The target is a DUF424 domain-containing protein from unclassified Candidatus Bathyarchaeota.

Target sequence: MRDKGEFHPSIPCVSVYVNIWRWPRCVMVSVCDEELLGKVLREGDLVFEVNEKFYKGSRMTVEEALVHLRNCNIANLVGEKIVEAAIKEKIVHPEAVIRIAGIPHAQIVRM

Starting nanobody, numbered sequentially along the chain: QLQLVESGGGLVQAGGSMRLSCAASGTIFFPYMGWHRQAPGKQRELVARIFLDDTDYDDSVKGRFTISRDNTKNTVYLQMNSLKVEDTAVYYCAASRFPMIVGRDYWDYWGQGTQVTVSS

Computed backbone of the complex, before any changes:
Amino acid sequence: MRDKGEFHPSIPCVSVYVNIWRWPRCVMVSVCDEELLGKVLREGDLVFEVNEKFYKGSRMTVEEALVHLRNCNIANLVGEKIVEAAIKEKIVHPEAVIRIAGIPHAQIVRM
Amino acid sequence: QLQLVESGGGLVQAGGSMRLSCAASGTIFFPYMGWHRQAPGKQRELVARIFLDDTDYDDSVKGRFTISRDNTKNTVYLQMNSLKVEDTAVYYCAASRFPMIVGRDYWDYWGQGTQVTVSS
């Protein structure tokens, strides 16, 4: 059995914000774990704001968010829930993940 | 790999105007782009940045320089008016995969730079 069981596999939960940006020939998706929205993450000289203008979109389940991530040209992810799920689904390579104040961030770029 | 290519630099008299362009290769869109400059013997400094449609400027250029972007061409521009000799520098385009890093800019990609020389 796969290790996905710890993410409530029997009860889908709304737990992330998903924002979608559409331009000619480009779809960008931004996703943050819902509890992170509006927070400022600080580590040394790095300051990362989980900016509402960029991240606040529709609330949905991680599974719903993953559908959008498979169909985009650019994605920006922040949070343990969405980043771990994206790694498990092979949407994000683990080497593309950085951590700021212990919080994982990942970006997807598809030509 | 993604490349940022600046163009439009050159020699201009003080009081004049110049427009710089920065094109990102491919179809990838960066929501966070900016212009920096480096004068001889000085550190590289932020001149202007654009996050989606929001702009911000260094005080030394406010009212004289305008950053803009064309999302359909993946291009950012810097319109420079009322140029002064102290604006002489190499101007660099930059972009970030991170949508916002408040307090300290974080730029993943840099262009090679274009020289702007303002003569008195």

All structures here are computed, and each verdict on binding is a prediction from the modelled interface rather than a measurement.

The first mutant is M100F+V102I, in the binder's CDR3. Met100 and Val102 only graze target Val47 and Glu49, with Met100 also near target Phe48. Binding is predicted to be on par with the starting design, which remains the baseline. Phe100 rests against target Glu49 and Asn51, and Ile102 makes a main-chain hydrogen bond with target Val47, but these closer contacts bring no clear benefit.

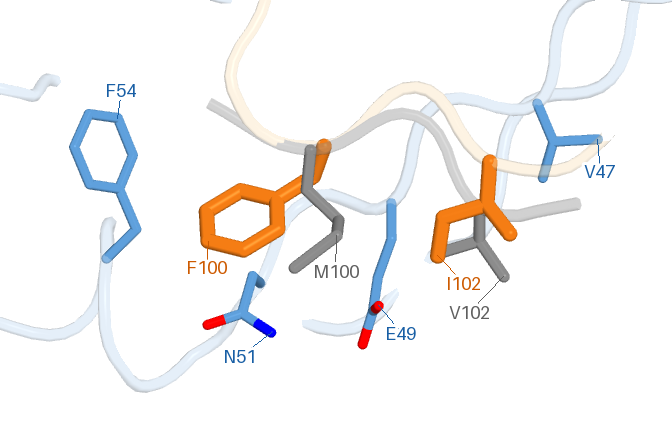
M100F+V102I, with old side chains gray, new ones orange, and target Val47, Glu49, Asn51 and Phe54 blue. The close-ups each come from a single predicted structure, whose polar contacts are dashed; the text follows the consensus of the predictions, so the two can differ.

P99W+I101V alters the same loop. Pro99 nestles against target Phe48, Phe54 and Tyr55, while Ile101 leans on target Val47. The pair is predicted to impair binding. The mutant cannot be placed reliably, so its contacts are unknown. Tryptophan may be too large for proline's place among the aromatic rings, though shortening Ile101 could also contribute.

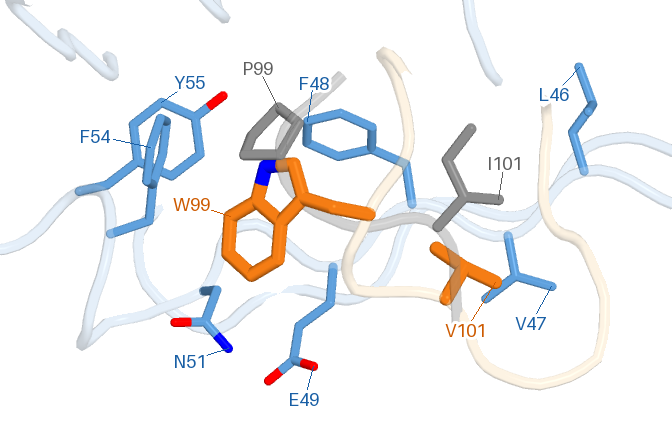
P99W+I101V laid onto the baseline pose, near target Val47, Phe48, Phe54 and Tyr55.

In L52I+M100V, the CDR2 leucine starts out against target Trp21, Lys53 and Phe54, and Met100 skims target residues 47 to 49. The modelled association seems to hold. Ile52 keeps Trp21 and Phe54 but lets go of Lys53, and Val100 meets target Phe48. This looks like an even exchange of packing, and neither change is kept.

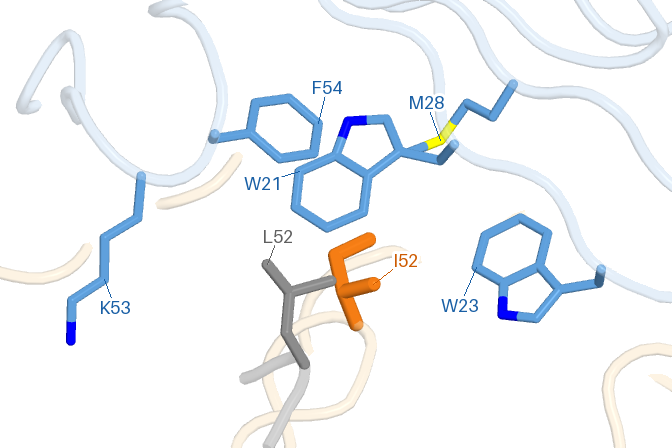
L52I beside target Trp21, Lys53 and Phe54.

F29G+M100L removes the CDR1 ring that lies on target Trp23 and Met28, and again replaces the loosely engaged Met100. Predicted binding is about level, so the baseline stays. Gly29 and Leu100 make only glancing contact, but the nanobody shifts and its Arg97 reaches target Ile74, Asn76 and Val109. That rearrangement may compensate for the missing ring.

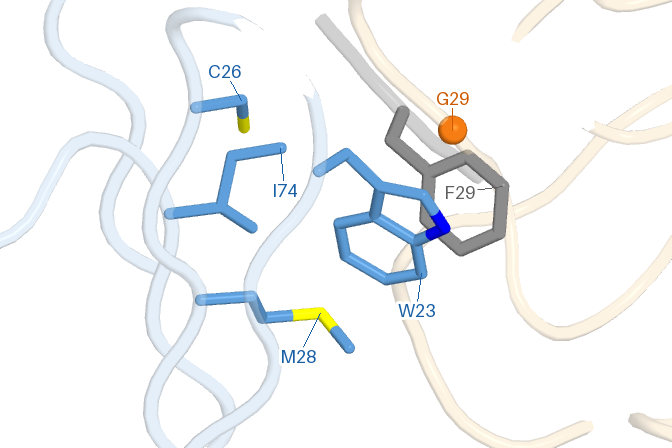
F29G beside target Trp23, Cys26 and Met28.

R97F+F98K reverses the order of a charged and an aromatic residue in CDR3. Arg97 hydrogen-bonds to target Gln107, and Phe98 touches target Phe48, Ile98 and His105. The pair is predicted to improve binding and becomes the baseline. Phe97 lies on target Ile74 and Val109, its backbone bonding to target Asn76 and Gln107, while Lys98 hardly engages. Binder Leu2 also gains target Met111. A ring plausibly suits these hydrophobic strand residues better than arginine does, although the two changes are not separated.

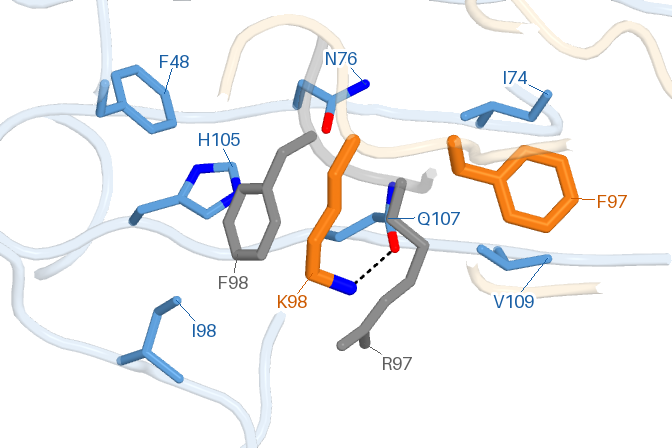
R97F+F98K among target Ile74, Asn76, His105, Gln107 and Val109.

Next is K98Q+G103Q. Lys98 brushes target Asn76, His105 and Gln107, and Gly103 is just within reach of target Asp45. The computed association seems unchanged, and the baseline stands. Gln98 settles against His105 and Gln107, while Gln103 stays marginal. Neither glutamine finds a hydrogen bond, which may be why they add so little.

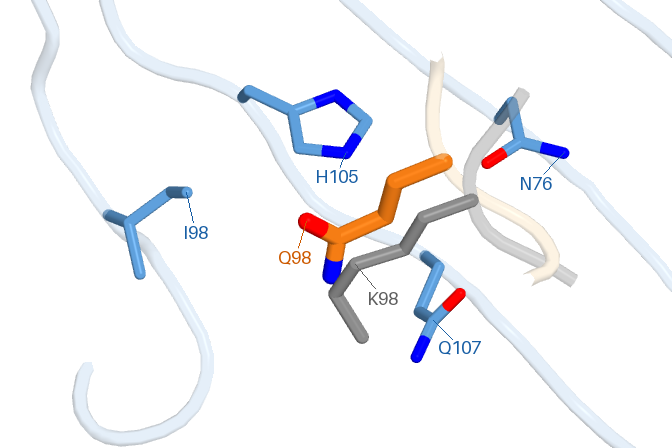
K98Q near target Asn76, His105 and Gln107.

K98F+M100I restores the original ring in place of the lightly engaged lysine, and replaces a methionine that skirts target residues 47 to 49 and Asn51. The mutant is expected to bind about as well as the baseline and is not kept. Phe98 regains target Ile98 and His105, while Ile100 only grazes target Phe48. Binder position 98 appears tolerant, suggesting that Phe97 supplies the earlier gain.

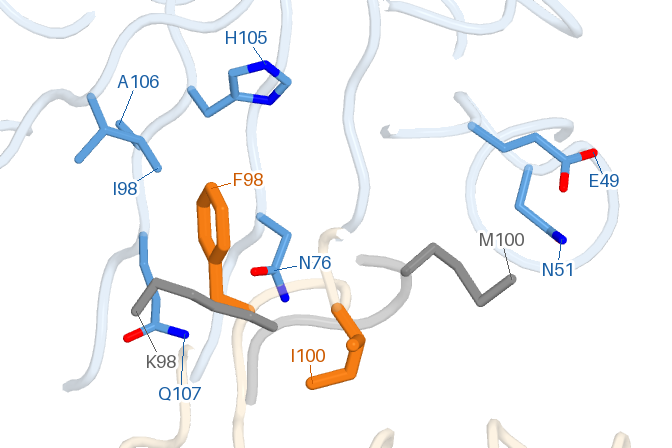
K98F+M100I with target Glu49, Asn51, Ile98 and His105.

F97R+I101S takes the ring off target Ile74 and Val109 and replaces Ile101, which now sits on target Leu46 and Phe48. It is predicted to weaken binding, and no dependable pose emerges. Both changes put polar groups where hydrophobic side chains met hydrophobic surface, a reasonable explanation that leaves the share of each open.

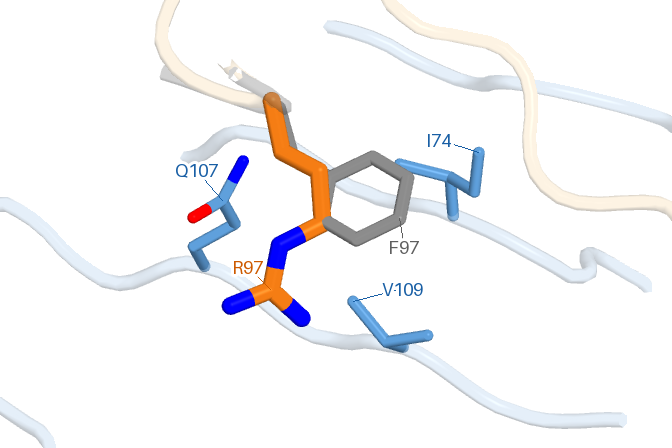
F97R beside target Ile74, Gln107 and Val109.

F29V+V102I+G103S spans two loops. Phe29 touches target Trp23, Val102 pairs its backbone with target Val47, and Gly103 hovers by target Asp45. The modelled association seems to improve, and all three changes enter the baseline. Val29 contacts target Cys26 as well as Trp23, Ile102 adds packing on Val47 to the backbone bond, and Ser103 hydrogen-bonds to the main chain of Asp45 and Val47. Any of these closer fits could be responsible.

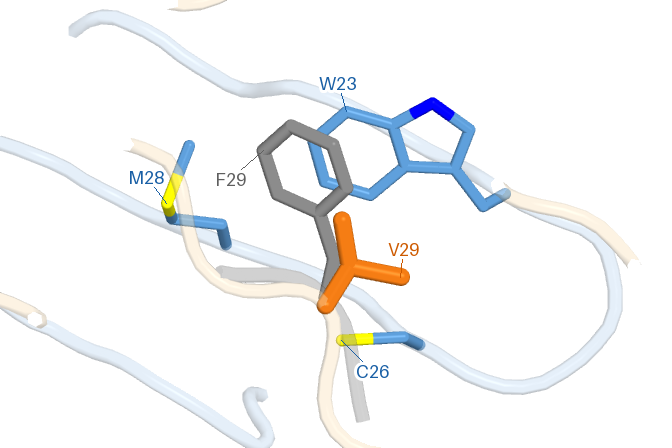
F29V against target Trp23, Cys26 and Met28.

V29G+M100S shrinks two side chains. Val29 sits on target Trp23 and Cys26, and Met100 is now tucked among target Phe48, Phe54, Tyr55, Asn76 and His105, its backbone paired with target Glu49. The prediction is for looser binding than the baseline. Gly29 scarcely reaches Trp23. Ser100 hydrogen-bonds to Tyr55 and the Glu49 backbone but gives up Phe54, Asn76 and His105. The new bonds apparently cannot repay the packing lost across the two sites.

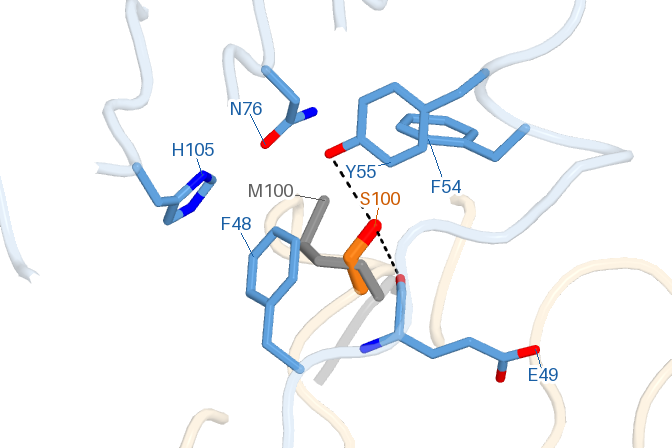
M100S among target Phe48, Glu49, Phe54 and Tyr55.

M100E+I101G replaces that same enclosed methionine along with its neighbour, which rests on target Leu46. The pair is predicted to impair binding severely, and there is no trustworthy pose to inspect. A charge near the aromatic cluster could be costly, as could a glycine that removes packing and loosens the loop. This mutant cannot distinguish them.

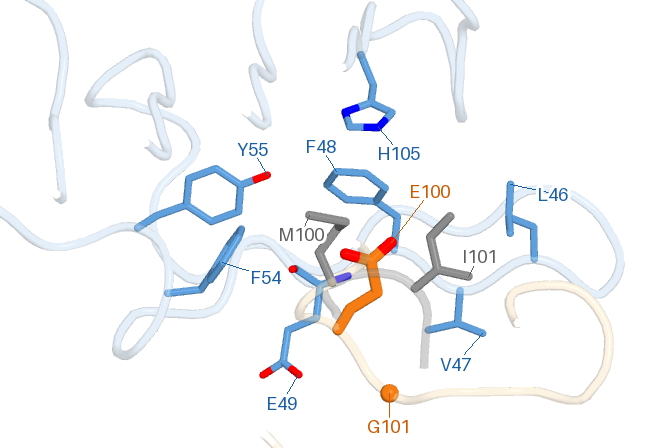
M100E+I101G laid onto the baseline pose, near target Leu46, Phe48, Phe54 and Tyr55.

In CDR1, I28Q+V29Y changes the isoleucine on target Ile74 and Met111 and the valine on target Trp23 and Cys26. The computed association seems to deteriorate. Gln28 and Tyr29 keep the same partners, so the contacts alone do not explain the loss. Perhaps these largely nonpolar surfaces prefer compact aliphatic groups to an amide or a phenol.

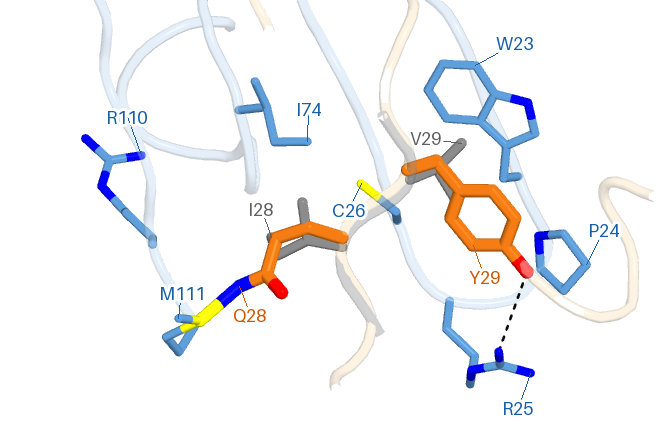
I28Q+V29Y with target Trp23, Cys26, Ile74 and Met111.

Y32S+M100E combines a CDR1 tyrosine that has no lasting target contact with the methionine in the target's aromatic cluster. Binding is predicted to be far tighter, and this becomes the baseline. Ser32 also stays off the target. Glu100 keeps the backbone bond to target Glu49 and, despite their like charges, hydrogen-bonds to target Asn51. It lies outside the cluster, where binder Pro99 sits. Elsewhere, binder Thr27 gains a bond to the backbone of target Arg25, and binder Leu52 and Phe97 reach target Phe54 and Met111, respectively. The gain may come from the Asn51 bond, from Ser32 letting the loops resettle, or both. Since glutamate can be accommodated, Gly101 becomes the likelier problem in M100E+I101G.

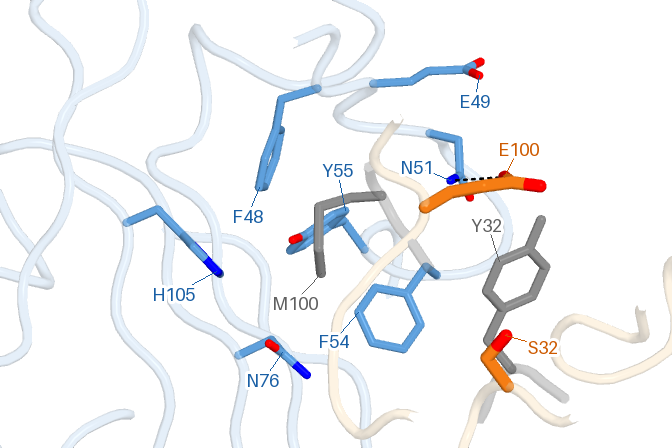
Y32S+M100E with target Phe48, Glu49, Asn51 and Phe54.

V29F+E100I replaces the valine on target Trp23 and Cys26 and the glutamate bonded to target Asn51. It is predicted to weaken binding greatly. Phe29 trades Cys26 for target Met28, and Ile100 retains the backbone pairing with target Glu49 but cannot bond to Asn51. Relief from charge repulsion apparently counts for less than the lost bond, the altered CDR1 fit, or both.

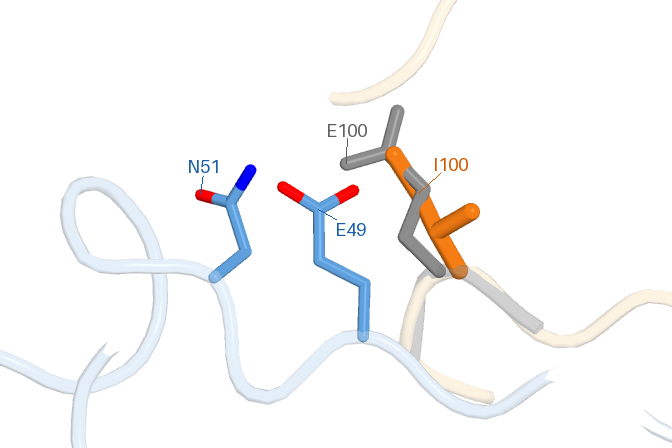
E100I beside target Glu49 and Asn51.

I28V+V29G+E100I changes those same two residues plus Ile28, which lies against target Asn73, Ile74 and Met111. The modelled association seems to deteriorate sharply. Val28 keeps only Met111, Gly29 has almost no contact, and Ile100 again lacks the bond to target Asn51. Binder Thr27 also loses its bond to target Arg25, so both CDR1 and CDR3 appear to lose their grip.

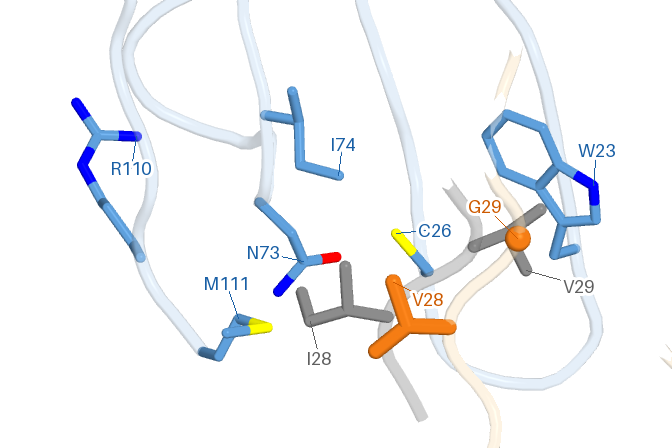
I28V+V29G near target Trp23, Cys26, Ile74 and Met111.

T27F+D53W+K98Y puts an aromatic residue in each loop. Thr27 bonds to the backbone of target Arg25, Asp53 forms a salt bridge with target Lys53, and Lys98 grazes target Asn76 and Gln107. Much looser binding is predicted. Phe27 lies on Arg25, Trp53 on target Trp21, and Tyr98 on target Ile98 and Gln107. All the rings find partners, but that packing is probably a poor exchange for the hydrogen bond and salt bridge.

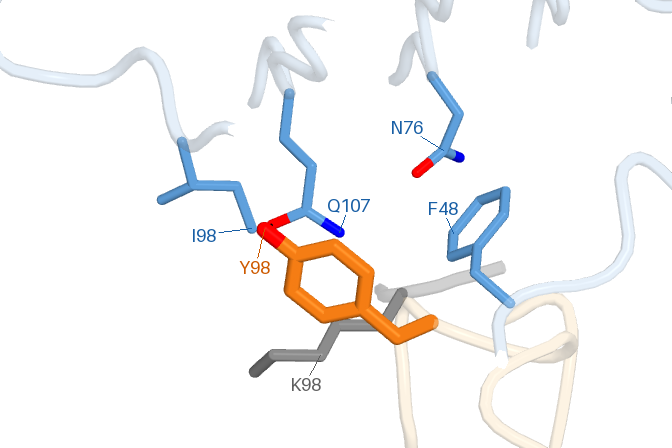
K98Y near target Asn76, Ile98 and Gln107.

In I101W+R104N, the isoleucine starts on target Leu46 and Phe48, and the arginine is salt-bridged to target Asp45. The pair is expected to impair binding. Trp101 merely brushes target Val47, and Asn104 makes no persistent contact. The indole seems unable to use isoleucine's place, and a short, neutral amide cannot replace the charge pair.

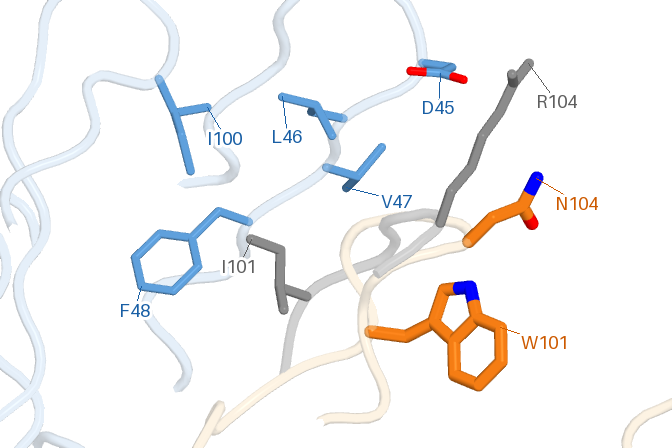
I101W+R104N along target Asp45, Leu46, Val47 and Phe48.

P31Q+E100Y changes the CDR1 proline on target Met28 and the glutamate bonded to target Glu49 and Asn51. The computed association seems to worsen markedly. Gln31 keeps Met28 and adds target Phe54, but Tyr100 loses both the backbone and side-chain bonds. The bonds from binder Thr27 to target Arg25 and from binder Phe97 to target Asn76 also go, suggesting a disturbance that spreads across the interface.

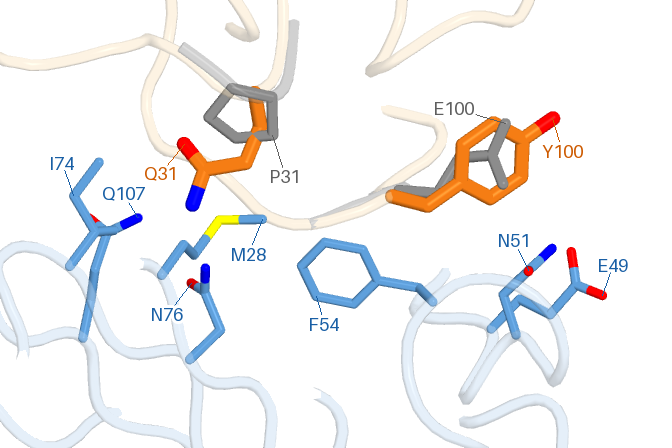
P31Q+E100Y with target Met28, Glu49, Asn51 and Phe54.

V29G+I101G removes the side chains that meet target Trp23 and Cys26 on one side and target Leu46 and Phe48 on the other. The mutant is predicted to bind far more loosely than the baseline. Both glycines make only faint contact, and binder Thr27 comes away from target Arg25. Lost hydrophobic packing and more flexible loops are the likely causes.

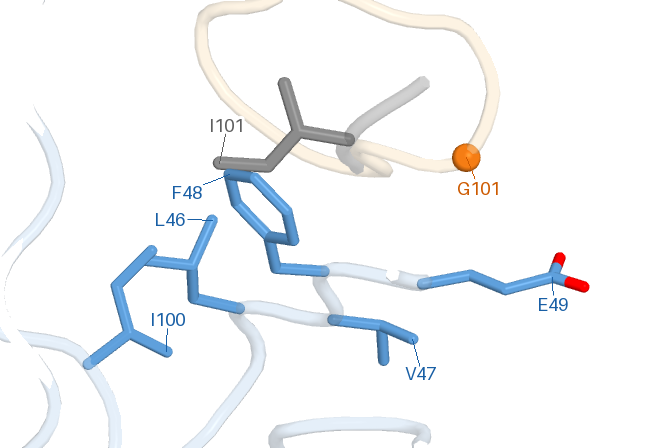
I101G beside target Leu46, Val47 and Phe48.

The best design is therefore the baseline established by Y32S+M100E, carrying F29V+Y32S+R97F+F98K+M100E+V102I+G103S. It is predicted to bind far better than the starting nanobody, with moderate confidence in the modelled interface.

Final sequence: QLQLVESGGGLVQAGGSMRLSCAASGTIVFPSMGWHRQAPGKQRELVARIFLDDTDYDDSVKGRFTISRDNTKNTVYLQMNSLKVEDTAVYYCAASFKPEIISRDYWDYWGQGTQVTVSS

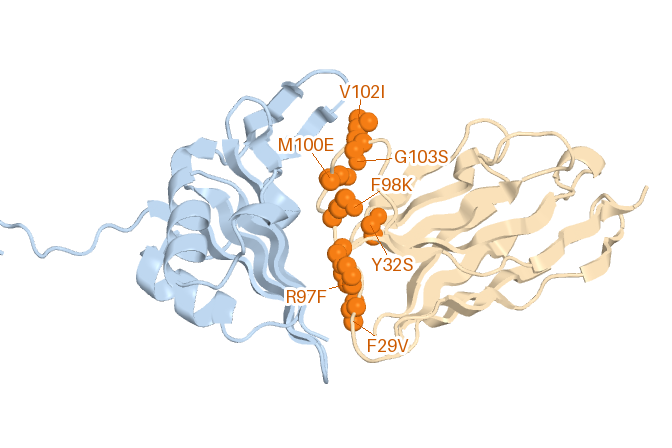
The final complex, with the target pale blue, the binder pale orange and side chains that differ from the start as orange spheres.

The predictions favor a binder whose CDR3 pairs its backbone with the target strand at Val47 and Glu49 and covers the hydrophobic surface nearby. That means phenylalanine at 97 for target Ile74 and Val109, a compact proline at 99 for target Phe48 and Phe54, and isoleucines at 101 and 102 along target residues 46 to 48. Position 100 tolerates several hydrophobic residues early on, but the best design has glutamate there, reaching target Asn51, together with serine at 32. Position 98 appears permissive.

In CDR1, the models favor branched aliphatic residues, with Ile28 on target Ile74 and Met111, and Val29 on target Trp23 and Cys26. They also favor keeping the polar links from binder Thr27 to target Arg25, binder Asp53 and Asp54 to target Lys53, and binder Arg104 to target Asp45. They disfavor trading such links for bulky rings, shrinking or enlarging Ile101, and, in the later designs, putting glycine or an aromatic residue at 29. Every mutant carries more than one change, so these preferences at single positions remain inferences.